Changes to a nanobody against Fusobacterium Cas2

The target is the CRISPR-associated endonuclease Cas2 from Fusobacterium: MKYIISYDISNNIKRKEFSIFLISNNFIRIQKSIFLGEIKKEFLLEKTLIFNSFLNNKNDSLFICPLCCEDLYKSYFLGKTFDLDNFDSFKQFILF

The starting nanobody, numbered sequentially along the chain: QVQLVETGGGSVQAGDSLTLSCAASERISGILSMGWYRQVPGKEREPVAALVGEDDDPNYADSVEGRFTISRDNAKNTMYLRMSSLKPEDTAVYYCAALVGGGGSSFKRYWGQGTQVTVSS

In silico complex, binder last:
Amino acid sequence: MKYIISYDISNNIKRKEFSIFLISNNFIRIQKSIFLGEIKKEFLLEKTLIFNSFLNNKNDSLFICPLCCEDLYKSYFLGKTFDLDNFDSFKQFILF
Amino acid sequence: QVQLVETGGGSVQAGDSLTLSCAASERISGILSMGWYRQVPGKEREPVAALVGEDDDPNYADSVEGRFTISRDNAKNTMYLRMSSLKPEDTAVYYCAALVGGGGSSFKRYWGQGTQVTVSS
């Protein structure tokens, strides 16, 4: 299942660690604090415990949204700072 | 089993310098971050400094930036925190930490036992 992960993490060290953790788990960055990746739903609960370990108690937030392939295909990506500029390679990159 | 051992803590006066060391018992593969946290009694453990990613990108808490320097000696499996211009507010137990979990590996955070740093005014 594909997921969008968007975060607002106030602590600079935890924020950097979270981004590297996502990259090391085959998520790709699509904006500064927004990542796209694929994970099985049954493993998501285990990962959410890990994700929560990066959050400050009252000031941070994490948004995890499932995204089907059809909605992703219909999506618009504007600007040149996105890793999604190569759309065809994106399908191969995210199939895990 | 990997163990982290902190050394170099102690009591100093405000304005002094102190260097903490963190030795790993063996090489750790899959490291995402290595760093230092600190804890004042009654408060949560907070990050102080970390080397993040493969290029050891140094990151610092705002309260210590410009005064503390983090570095690593890979040949010795040792990380250092050089603390200068110490303030009484820096008094805490300092913990070495390593974050592991690249490429589908199990997520783990390793902690040392902690070393006390006390800064008197």

Every structure and outcome here is computed, and none is measured.

1. For the S33H, D57Q mutant, predicted affinity declines sharply. In the starting design, our first template, Ser33 of CDR1 hydrogen-bonds to target Glu17, and Asp57 of CDR2 forms a salt bridge with target Lys16. The mutant cannot be placed reliably on the target. Histidine may crowd the serine's site, and glutamine removes a charge, but the two effects cannot be separated.

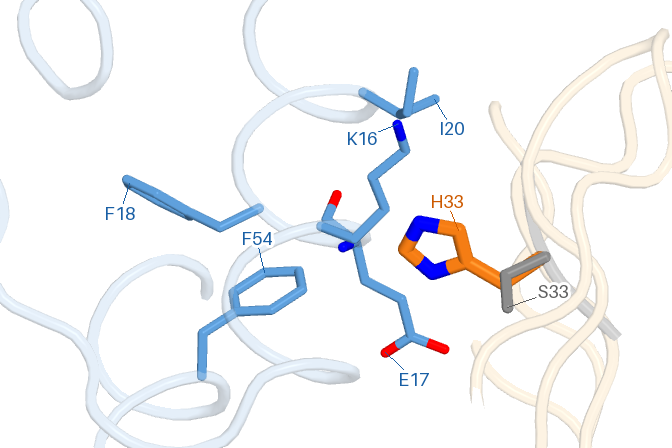
S33H on the template's pose near target Lys16, Glu17 and Ile20, with the old side chain gray, the new one orange and target residues blue. Only one of the repeated predictions is pictured each time, with dashes for its possible hydrogen bonds; the text counts only contacts that most of the models share.

2. With G53Y, D57S and F107M, the binder is predicted to bind far less tightly. Tyrosine adds a ring where Gly53 only grazes target Ile20, and serine gives up the charge facing target Lys16. In CDR3, methionine replaces a ring that rests against target Phe21, Ile50 and Phe54. No dependable binding mode emerges, and any of the three could be responsible.

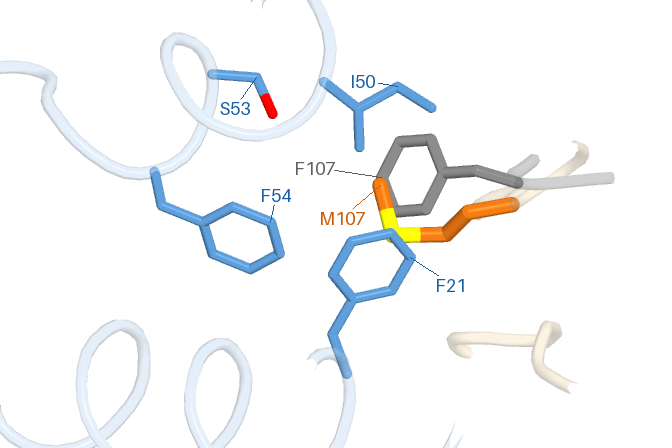
F107M beside target Phe21, Ile50, Ser53 and Phe54.

3. Think of S33G with G104F as a large downgrade to predicted binding. Glycine lacks the hydroxyl that Ser33 offers target Glu17. Binder Gly104 has no consistent contact to lose, though a phenylalanine might restrict the way CDR3 bends. The mutant's placement is too uncertain to show which matters.

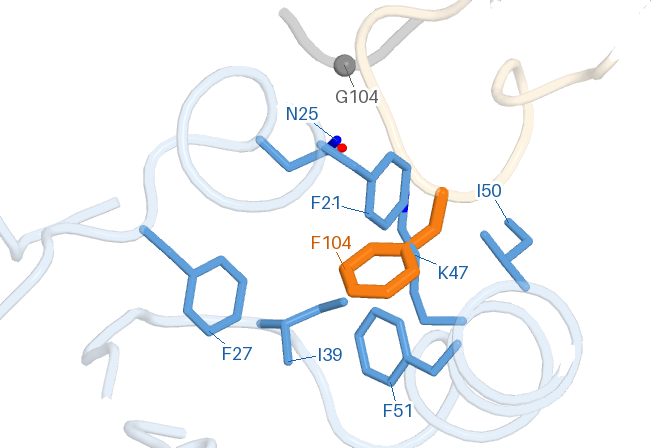
G104F, overlaid on the template's pose, near target Phe21, Asn25, Phe27 and Lys47.

4. L99I probably improves binding, going by the prediction. Leu99 in CDR3 touches target Glu17 and Phe54, whereas isoleucine keeps only Glu17. Meanwhile binder Arg109 trades its salt bridge with Glu17 for hydrogen bonds to the side chain and backbone of target Ser53. The benefit may therefore be indirect, with the β-branched residue resettling the loop. This mutant becomes the template.

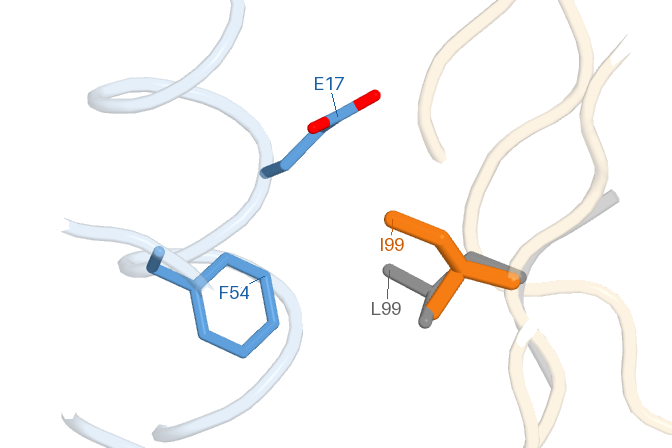
L99I with target Glu17 and Phe54.

5. L32Y with G102E versus the template: a large predicted advantage to the template. Binder Leu32 lies against target Phe21, and Gly102 just brushes target Ser24. Tyrosine may be too big for the first site, or glutamate may burden a flexible stretch of CDR3 with bulk and charge. The mutant has no trustworthy pose to decide between these readings.

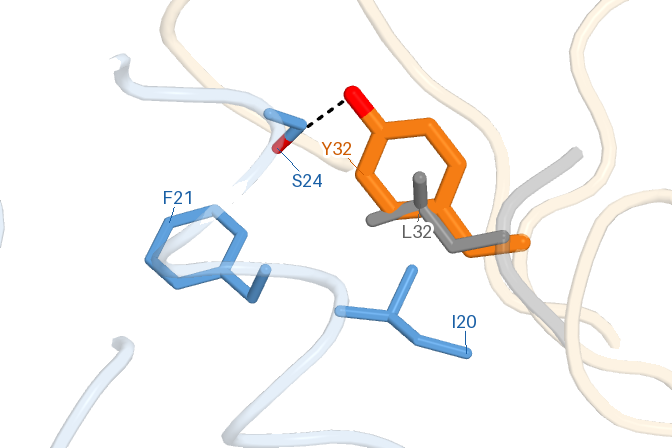
L32Y beside target Ile20, Phe21 and Ser24.

6. For the D57F mutant, computed affinity falls steeply. Phenylalanine cannot make the salt bridge from Asp57 to target Lys16, and the complex is no longer well defined. This single change is clearly responsible, but it both removes a charge and adds a large hydrophobic ring, so the damage need not come from the missing bridge.

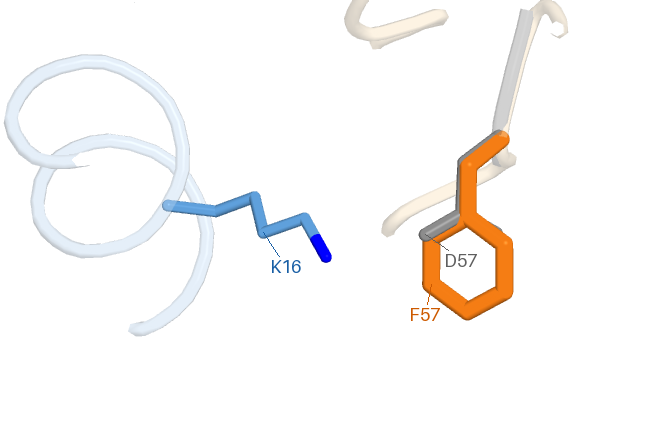
D57F, overlaid on the template's pose, next to target Lys16.

7. With G101L and F107Y, the modelled binder holds the target much less tightly. In the template, Gly101 skims target Ser24 and Asn25, while Phe107 sits on target Phe21, Ile50 and Phe54. Both changes enlarge CDR3 side chains near the same surface, but without a reliable placement, the contacts do not explain the loss.

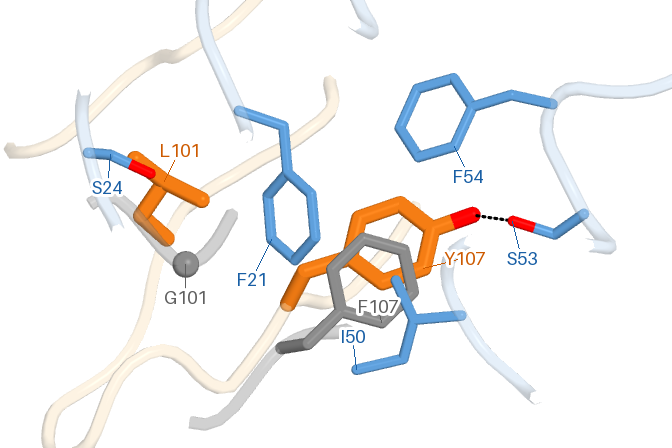
F107Y and G101L with target Phe21, Ser24, Ile50, Ser53 and Phe54.

8. V52P with N59D amounts to a major downgrade in predicted binding. Val52 of CDR2 nestles against target Lys16, Glu17 and Ile20, while Asn59 is only marginally in touch with target Ile13 and Lys16. Proline could distort the CDR2 backbone, although the mutant finds no convincing pose and the added aspartate cannot be cleared.

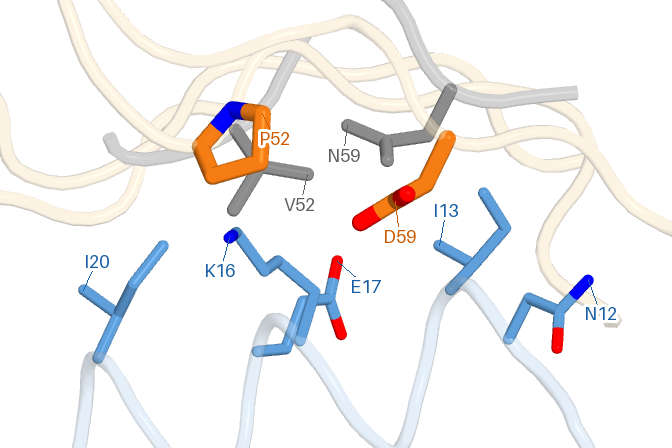
V52P and N59D facing target Ile13, Lys16, Glu17 and Ile20.

9. S33G with V52Y is expected to impair binding severely. Both original residues contact target Glu17, so the pair disturbs one site from two sides. Glycine removes a hydrogen-bonding group, and tyrosine may overfill the space that valine occupies. Where the mutant would sit is unclear.

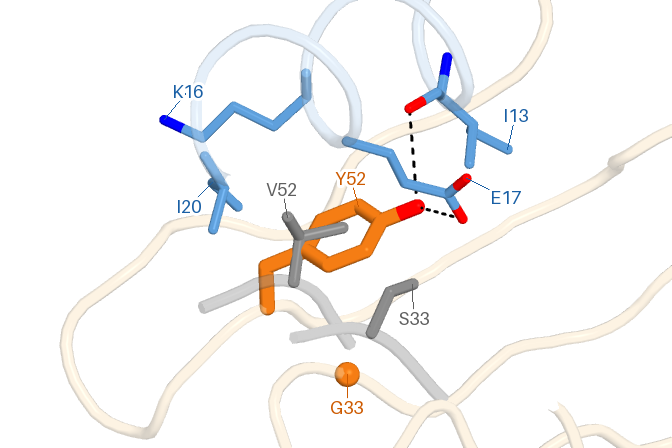
V52Y and S33G around target Ile13, Lys16, Glu17 and Ile20.

10. G101L with S105L versus the template: the predicted advantage goes to the mutant. Leu101 now rests on target Phe21 and Ser24. Ser105 has no stable partner, but Leu105 reaches target Phe21, Asn25, Phe27, Ile39, Phe43, Lys47 and Phe51, with a backbone hydrogen bond to Asn25. Binder Gly104 gains a backbone hydrogen bond to target Lys47, and Asn59 meets target Lys16, while a few contacts lapse, including that of Ile99 with target Glu17. Filling this largely hydrophobic pocket is a plausible source of the gain, though the two leucines arrive together. Both enter the template.

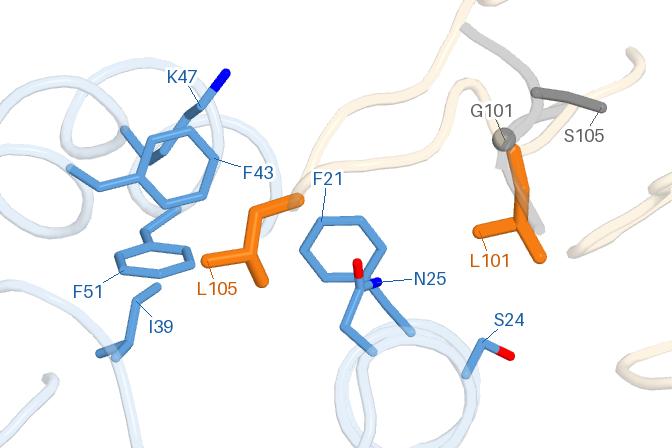
S105L and G101L among target Phe21, Ser24, Ile39, Phe43 and Phe51, with the old binder overlaid on the new pose.

11. For the L105Y mutant, predicted affinity declines. Tyrosine keeps the backbone bond to target Asn25, still touches target Phe27 and Lys47, and adds a hydrogen bond to the backbone of target Glu38. However, it loses target Phe21, Ile39, Phe43 and Phe51. One polar bond apparently does not repay that much hydrophobic packing.

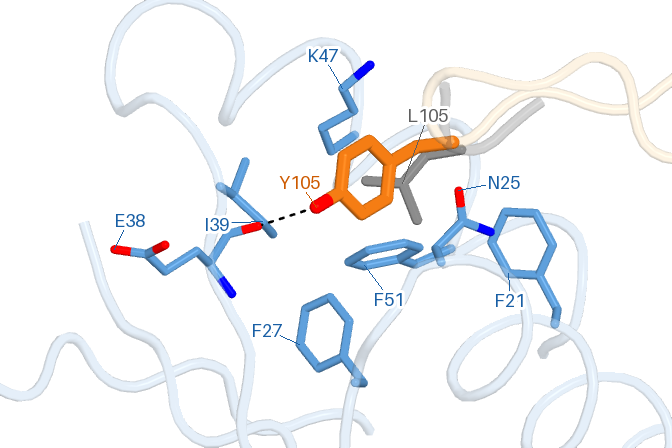
L105Y with target Phe21, Asn25, Phe27, Glu38 and Lys47.

12. With D57V and G104N, the binder is predicted to bind about as tightly, and the template stays. Val57 loses the salt bridge to target Lys16 and finds no lasting replacement. Asn104 keeps the backbone bond to target Lys47, and Leu105 slips away from target Phe43. The bridge thus looks dispensable in this template; D57F may have suffered from its bulk, or from lacking the support of Leu101 and Leu105.

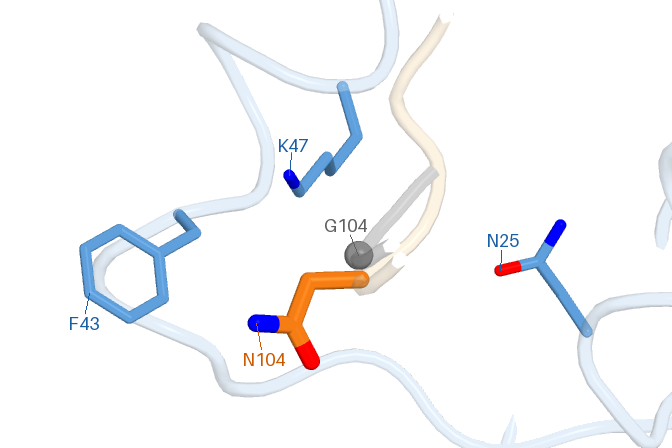
G104N near target Asn25, Phe43 and Lys47.

13. Think of L105R as a severe downgrade to modelled binding. Leucine's many pocket contacts give way to a complex with no settled geometry. The likely reason is the cost of burying a long, charged side chain among the target's phenylalanines and beside its positively charged Lys47.

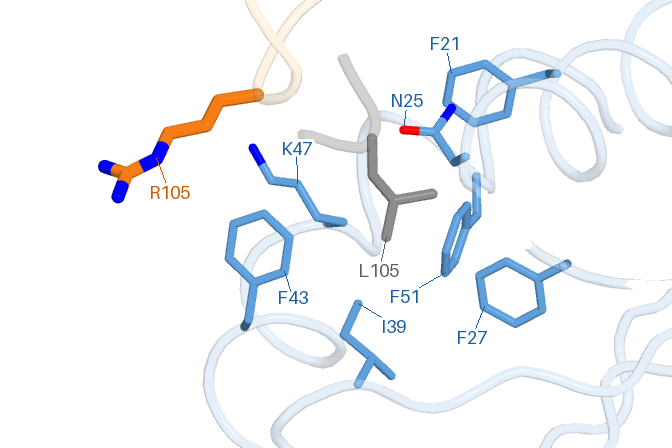
L105R, overlaid on the template's pose, among target Phe21, Phe27, Phe43, Lys47 and Phe51.

14. G104M with L105Q is predicted to impair binding badly. Glutamine brings a polar amide to the pocket that Leu105 fills, and methionine replaces the glycine whose backbone bonds to target Lys47. No credible pose results. The other changes at binder position 105 make glutamine the natural suspect, but methionine may contribute.

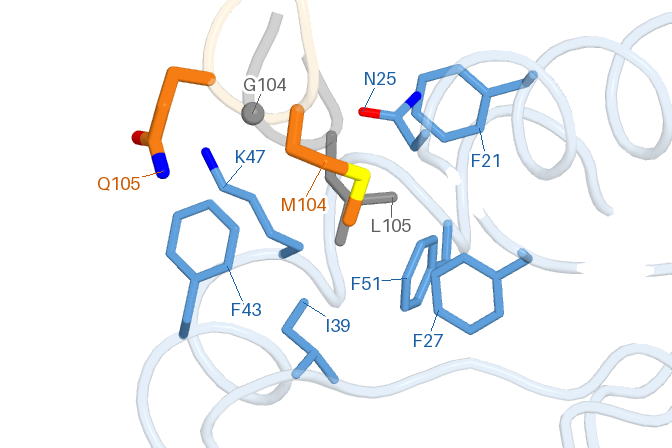
L105Q and G104M, overlaid on the template's pose, near target Asn25, Phe27, Phe43 and Lys47.

15. G103D with L105G versus the template: the prediction strongly favors the template. Gly105 keeps the backbone bond to target Asn25 but loses all of leucine's packing. Asp103 finds no regular partner, and a new contact from binder Leu32 to target Glu17 does not compensate. An empty pocket would account for the result, although the aspartate is not tested alone.

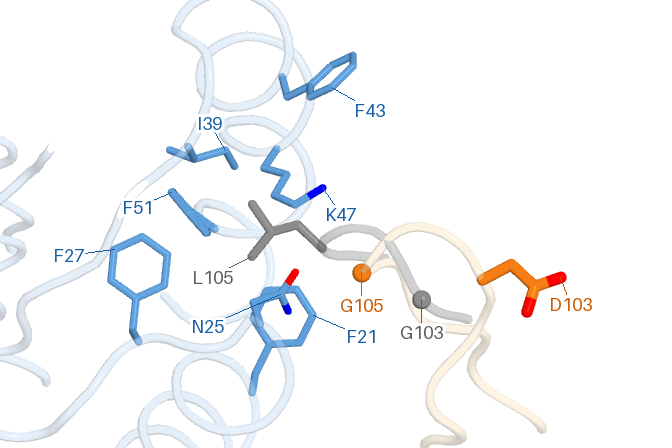
L105G and G103D with target Phe21, Asn25, Phe27, Ile39 and Phe51.

16. For the G102L, S106D, F107Y mutant, predicted affinity improves. Ser106 hardly reaches target Phe21 and Lys47, whereas Asp106 forms a salt bridge with that lysine. Tyr107 gives up target Phe21, stays on Ile50 and Phe54, and hydrogen-bonds to target Ser53. Binder Leu32 also picks up Phe54, while Leu102 makes no persistent contact. The new polar links may explain the gain, but no change is isolated. Leu101 and Tyr107, so unfavorable together in mutant 7, now coexist, perhaps because Leu105 anchors the loop. All three changes join the template.

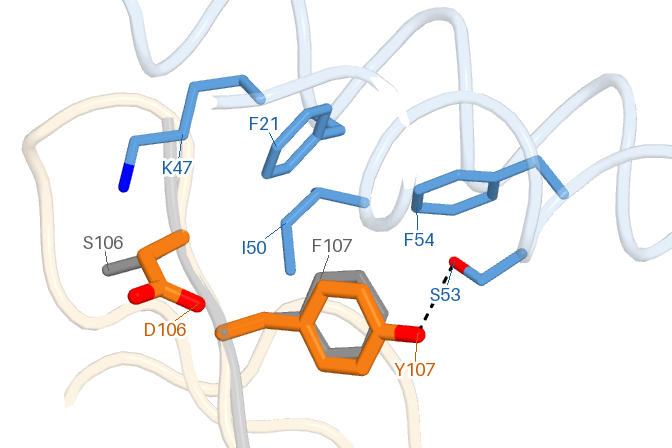
F107Y and S106D with target Phe21, Lys47, Ile50, Ser53 and Phe54.

17. With G30N, I31V and R109Y, the modelled binder holds on about as tightly, so the template is kept. Binder positions 30 and 31 have no firm contact before or after. Arg109 has by now no stable partner, and Tyr109 hydrogen-bonds to target Lys14, as does binder Tyr37. Binder Asp62 bonds to target Asn12, and Asn59 touches target Ile13. These additions bring no evident gain, possibly because exposed hydrogen bonds merely replace bonds to water.

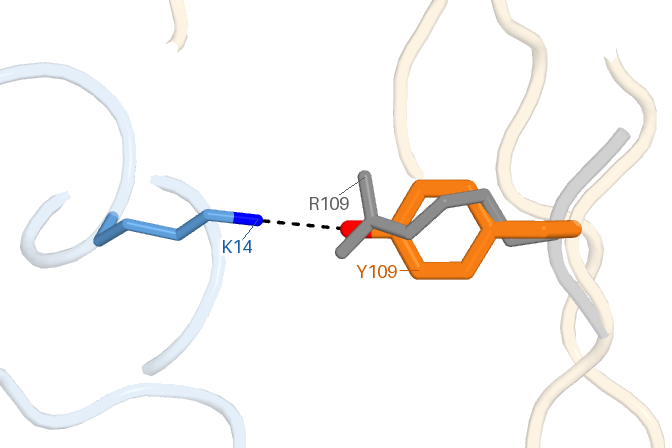
R109Y beside target Lys14.

The best design is mutant 16, which carries L99I, G101L, G102L, S105L, S106D and F107Y and is predicted to bind far better than the start.

Its sequence: QVQLVETGGGSVQAGDSLTLSCAASERISGILSMGWYRQVPGKEREPVAALVGEDDDPNYADSVEGRFTISRDNAKNTMYLRMSSLKPEDTAVYYCAAIVLLGGLDYKRYWGQGTQVTVSS

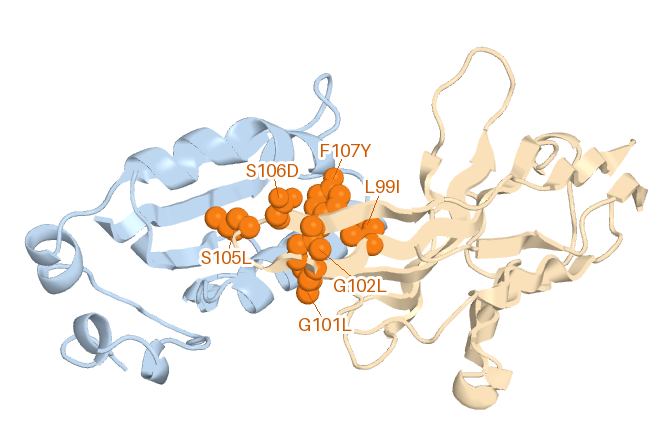
The final complex, with the target pale blue, the binder pale orange and side chains that differ from the start as orange spheres.

The predictions most clearly favor leucine at binder position 105, in the pocket lined by target Phe21, Phe27, Ile39, Phe43 and Phe51. Tyrosine does worse there and arginine far worse, as do the mutants carrying glutamine or glycine. Around that anchor they favor isoleucine at 99 and, as parts of combined changes, leucine at 101 against target Phe21, aspartate at 106 facing target Lys47, and tyrosine at 107 over target Ile50, Ser53 and Phe54. The 101 and 107 pair is disfavored without the other changes in the middle of CDR3.

Elsewhere the predictions favor keeping binder Leu32 on the hydrophobic surface, a small hydrogen-bonding Ser33 at target Glu17, and a compact Val52 against target Lys16 and Ile20, though this evidence comes only from combined changes. Asp57 suits target Lys16 and appears replaceable once the pocket is filled, but phenylalanine there is best avoided. Extra hydrogen bonds toward target Asn12 and Lys14 offer little predicted benefit.